User: A tryptophan lies among the strands of my target, an RHS repeat protein from Myxococcota, facing a helical minibinder.
Target: MTRYFEKFYNSDPMVEISADEASARDTYTIEDDVPMRRYRRFIDRELHTIIYAEWADPTEPLADFRRLASGVPGQIFSPVTRLPHGGCSWTCWYVNADGTVKKALEPEFAADGNFLRETLRGPEGTLITYTIYHYDRDGHLLELVTHAPDGTVLNTQDA
Starting binder: MINLEKLKKEAIYALKAFARQVFDGENEELNKKLEELFETSDEEFAEKFEEVLEIVKENVVAGQYKWYVKSIKKALKRYKKKKSE

Reply: That is the target's Trp90. All structures and binding effects here are computed, not measured.

User: Which way does affinity move with the binder mutation Glu26Asp?

Reply: It is predicted to stay put. The shorter loop side chain loses its salt bridge to target Lys102, which therefore seems dispensable. The starting design remains the running best.

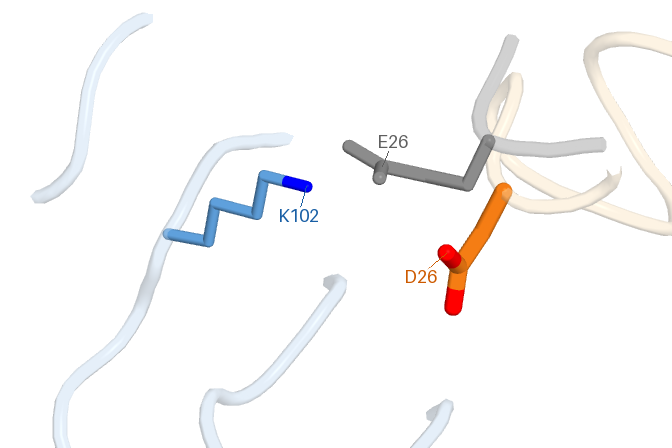
Glu26Asp near target Lys102, with the old side chain gray, the new one orange and target residues blue. Dashes in these pictures mark polar contacts in a single prediction; the description keeps to bonds found in a majority of the models.

User: Does the Glu26Trp variant bind less well than the running best?

Reply: No, about as well in the prediction, so nothing is carried forward. Tryptophan also gives up target Lys102 and only grazes His48, suggesting that this position contributes little.

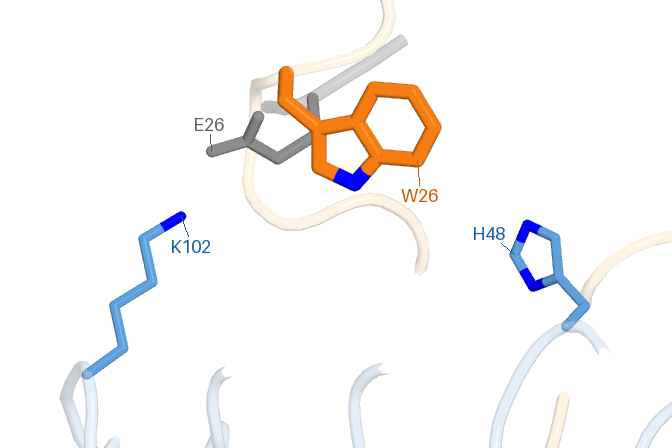
Glu26Trp with target His48 and Lys102.

User: What would you expect Lys6Ile, Arg20Ile, Gly63Ser and Ser71Thr to do to binding?

Reply: Probably weaken it greatly. In the binder's first helix, Arg20 forms a salt bridge with target Glu118 and a hydrogen bond with Tyr133, and isoleucine can make neither. Binder position 6 also loses its hydrogen bond to the backbone of target Ala159. These losses may explain the drop, but no mutation is isolated.

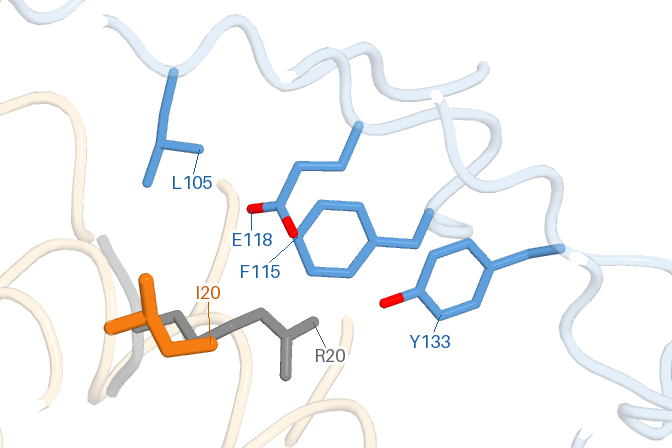
Arg20Ile with target Leu105, Phe115, Glu118 and Tyr133.

User: Do Glu58Gln, Val61Met, Gln64Phe and Tyr65Arg reduce affinity?

Reply: Yes, predicted affinity falls sharply. The original residues, running from the third helix into the fourth, touch target Lys7, Ile51, Phe77 and Asn10, among others. The variant cannot be placed reliably, so its contacts offer no explanation.

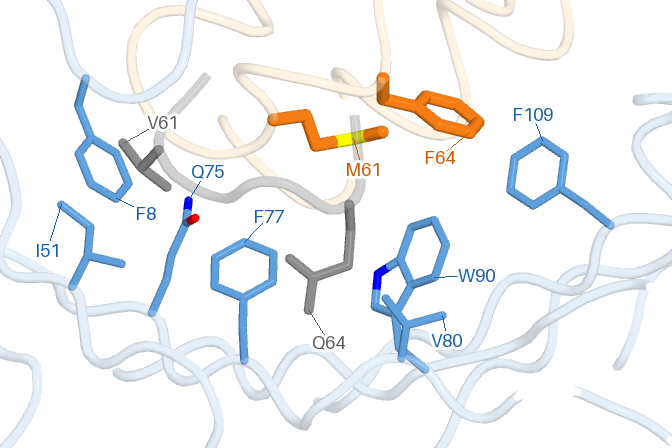
Gln64Phe and Val61Met laid onto the earlier design's pose, with target Phe8, Ile51, Phe77 and Trp90.

User: Where does affinity go with Lys6Val, Arg20Glu, Val60Glu and Gln64Val?

Reply: Far downward, by prediction. With its charge reversed, binder position 20 leaves target Glu118 and Tyr133 and pairs with Lys103. The binder's Glu10 also loses its hydrogen bonds to target His140 and Leu141. Repulsion from Glu118 plausibly unsettles the first helix, though the other mutations may contribute.

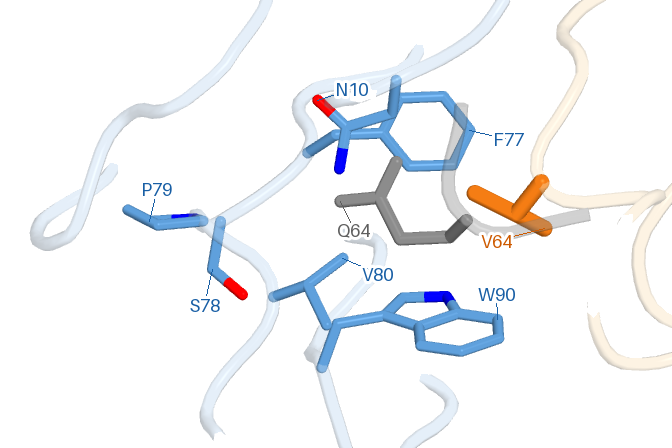
Gln64Val with target Asn10, Phe77, Val80 and Trp90.

User: Does the variant with Glu10Ser, Glu58Gly, Val61Leu and Tyr68Leu bind less well than the running best?

Reply: Yes, much less well in the model. It removes the acid paired with target Lys7, the acid bonded to His140, and the ring resting against Trp90, Pro107, Phe109 and Phe115. Any of these could matter, but its placement is too uncertain to read new contacts.

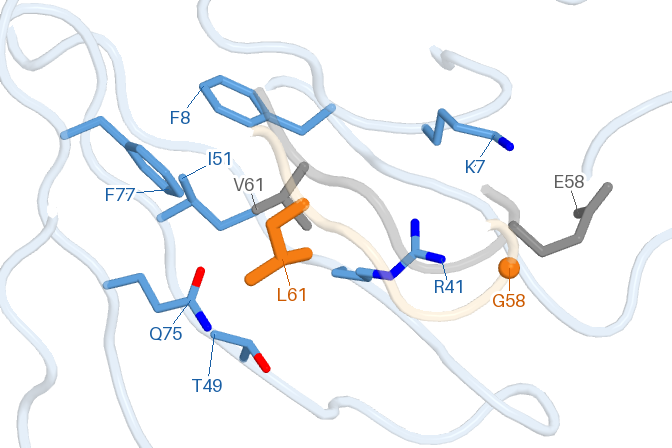
Val61Leu and Glu58Gly with target Lys7, Phe8, Arg41 and Ile51.

User: What should Ile2His, Glu10Phe, Val22Leu and Val60Lys do to binding, if anything?

Reply: Probably weaken it. In the first helix, Phe10 still touches target Leu141 but cannot reproduce glutamate's hydrogen bonds to that backbone and to His140. New bonds from binder His2 to target Asp136, and from the Leu22 backbone to target Arg41, apparently fail to compensate.

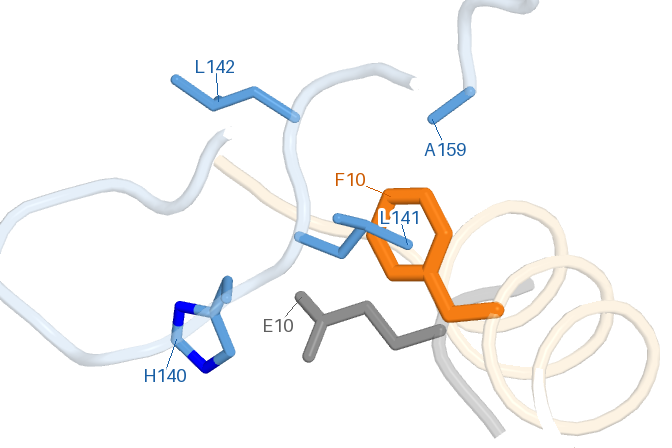
Glu10Phe with target His140, Leu141 and Ala159.

User: Does Gln64Ser reduce affinity?

Reply: No, predicted affinity increases, and this becomes the running best. Early in the fourth helix, glutamine lies against target Phe77, Val80 and Trp90. Serine keeps Trp90 and hydrogen-bonds to target Asp12, as does the backbone of binder Tyr65, while binder Val60 settles against target Lys7 and Tyr9. A small polar side chain may let this stretch seat better.

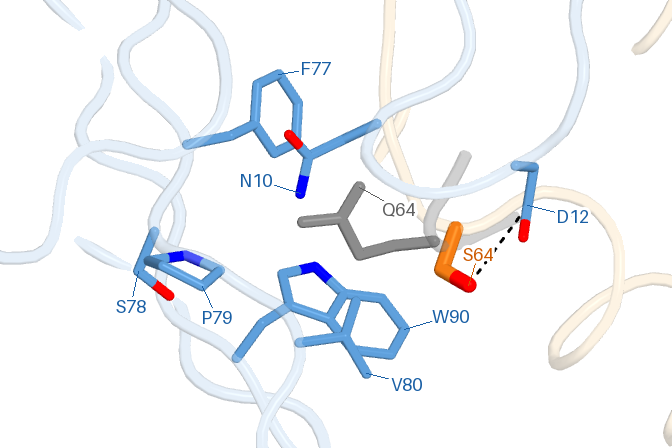
Gln64Ser with target Asp12, Phe77, Val80 and Trp90.

User: Which way does affinity move on adding Val61Thr, Gly63Pro, Trp67Phe and Arg78Lys?

Reply: Upward, in the prediction, so all four join Ser64 in the running best. In the binder's loop, Thr61 keeps target Ile51, reaches Phe77 and adds a hydrogen bond to Gln75. In the fourth helix, Phe67 retains target Cys88 and Phe109 and gains Val80 and Trp90, while Lys78 keeps most of arginine's contacts. Pro63 has no lasting contact but might stiffen the start of that helix. The credit cannot be divided, and the gain comes despite Ser64 losing its bond to target Asp12.

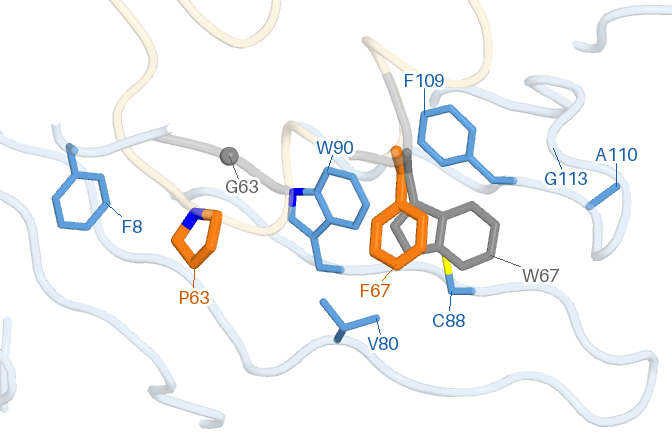
Trp67Phe and Gly63Pro with target Phe8, Val80, Cys88, Trp90 and Phe109.

User: Does the variant with Asp24Asn, Val60Leu, Ala62Glu and Lys74Arg bind less well than that?

Reply: Yes, far less well, as modelled. In the binder's loops, neutral Asn24 forfeits the salt bridges to target Lys102 and Lys103, Leu60 leaves target Tyr9, and Glu62 trades target Phe77 for Tyr9. Lost charge pairing and a poorer loop fit are both plausible causes.

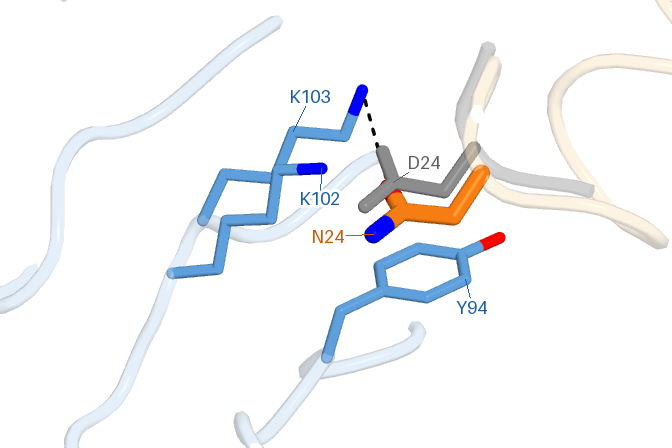
Asp24Asn with target Tyr94, Lys102 and Lys103.

User: What would you expect Asn59Glu to do to binding?

Reply: Probably weaken it. Both side chains, in the third helix, only brush target Arg41, and glutamate forms no salt bridge there. Contacts slip elsewhere, including binder Tyr65 against target Trp90, but the local ones do not explain the decline.

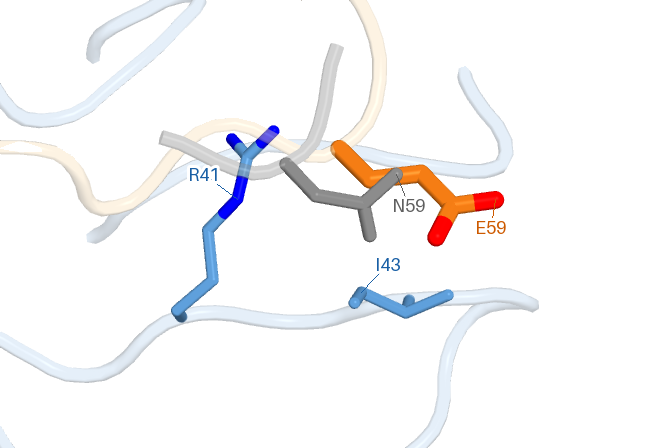
Asn59Glu with target Arg41 and Ile43.

User: Do Glu58Lys, Phe67Leu, Tyr68His and Lys74Arg reduce affinity?

Reply: Yes, computed affinity decreases. Binder position 58 loses its salt bridge to target Lys7, Leu67 no longer reaches target Val80 or Cys88, and His68 lets go of target Pro107. The reversed charge and thinner hydrophobic cover may both cost something.

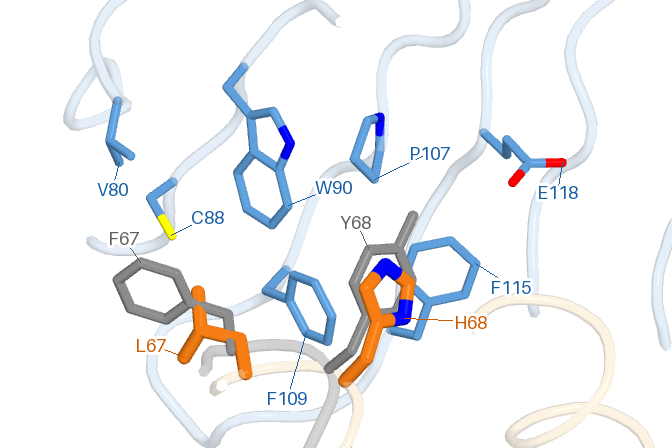
Tyr68His and Phe67Leu with target Val80, Cys88, Trp90, Pro107 and Phe109.

User: In which direction do Lys6Leu, Glu10Asp, Ala62Lys and Lys78Arg move affinity?

Reply: Steeply downward, according to the prediction. Lys62 loses alanine's contact with target Phe77. Leu6 shifts from target Ala159 to His140, and although Asp10 keeps the bond to target Leu141, binder Tyr13 loses target Gln157 and Asp158. The first helix may have shifted, but this trial cannot single out a cause.

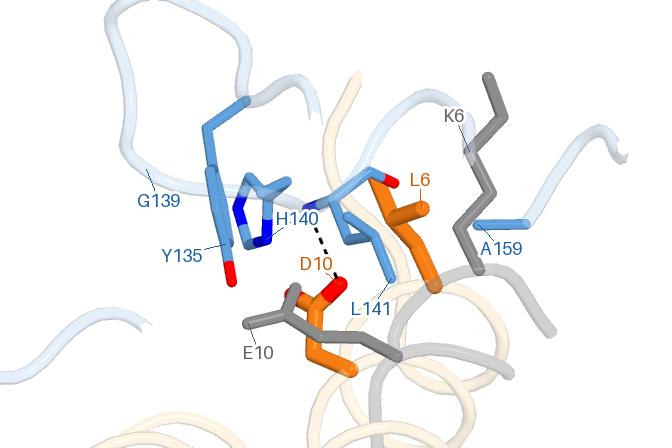
Glu10Asp and Lys6Leu with target His140, Leu141 and Ala159.

User: Does the Gln21Phe variant bind less well than the running best?

Reply: No, it is predicted to bind about as well, and is not kept. This first-helix position retains target Leu105 and its backbone bond to Tyr94, while exchanging Pro107 for Trp90. Binder Tyr65 loses Trp90, so the changes may cancel.

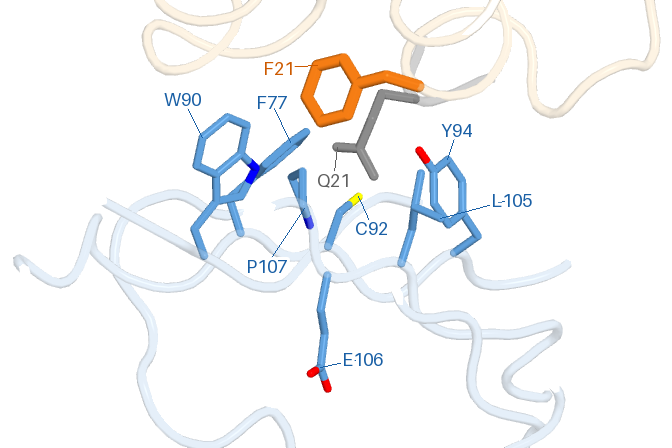
Gln21Phe with target Trp90, Tyr94, Leu105 and Pro107.

User: What would Lys78Ala do to binding, if anything?

Reply: Probably nothing, so lysine stays. Alanine gives up the hydrogen bonds from this fourth-helix position to target His140 and the Gly139 backbone. Perhaps water satisfies those groups about as well.

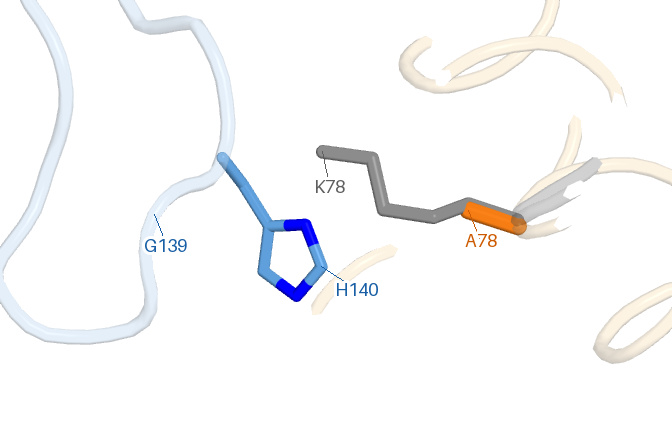
Lys78Ala with target Gly139 and His140.

User: Which design is best overall, and what does this target want?

Reply: The best carries Val61Thr, Gly63Pro, Gln64Ser, Trp67Phe and Arg78Lys. It is predicted to bind far better than the start, with a confidently modelled interface.
Its sequence: MINLEKLKKEAIYALKAFARQVFDGENEELNKKLEELFETSDEEFAEKFEEVLEIVKENVTAPSYKFYVKSIKKALKKYKKKKSE

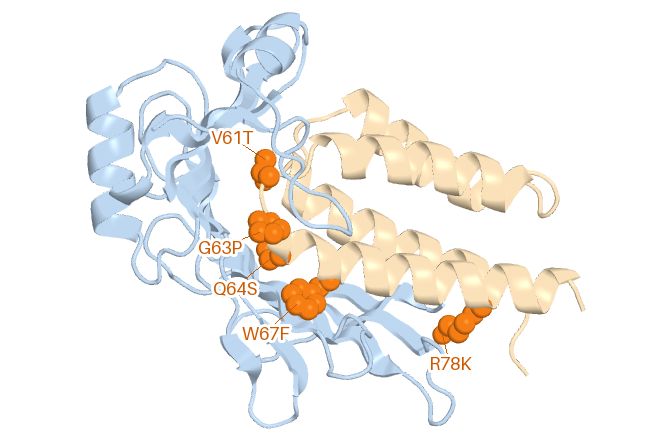
The final complex, with the target pale blue, the binder pale orange and the mutated side chains as orange spheres.

The predictions favor aromatic side chains at binder positions 65, 67 and 68, covering the target's hydrophobic patch around Phe77, Trp90, Phe109 and Phe115. Beside them they favor compact binder residues: Thr61, Ala62 and Ser64, the only one shown to help on its own. Around that core, they favor binder Arg20 opposite target Glu118, Asp24 opposite target Lys102 and Lys103, Glu58 opposite target Lys7, and Glu10 and Tyr13 against target Leu141.

Binder positions 21, 26 and 78 tolerate the replacements tried. The predictions disfavor glutamate at 59. Less certainly, since these mutations come in groups, they also disfavor replacing Glu10, Arg20, Asp24 or Glu58, putting a long charged side chain at 62, or shrinking Phe67 and Tyr68.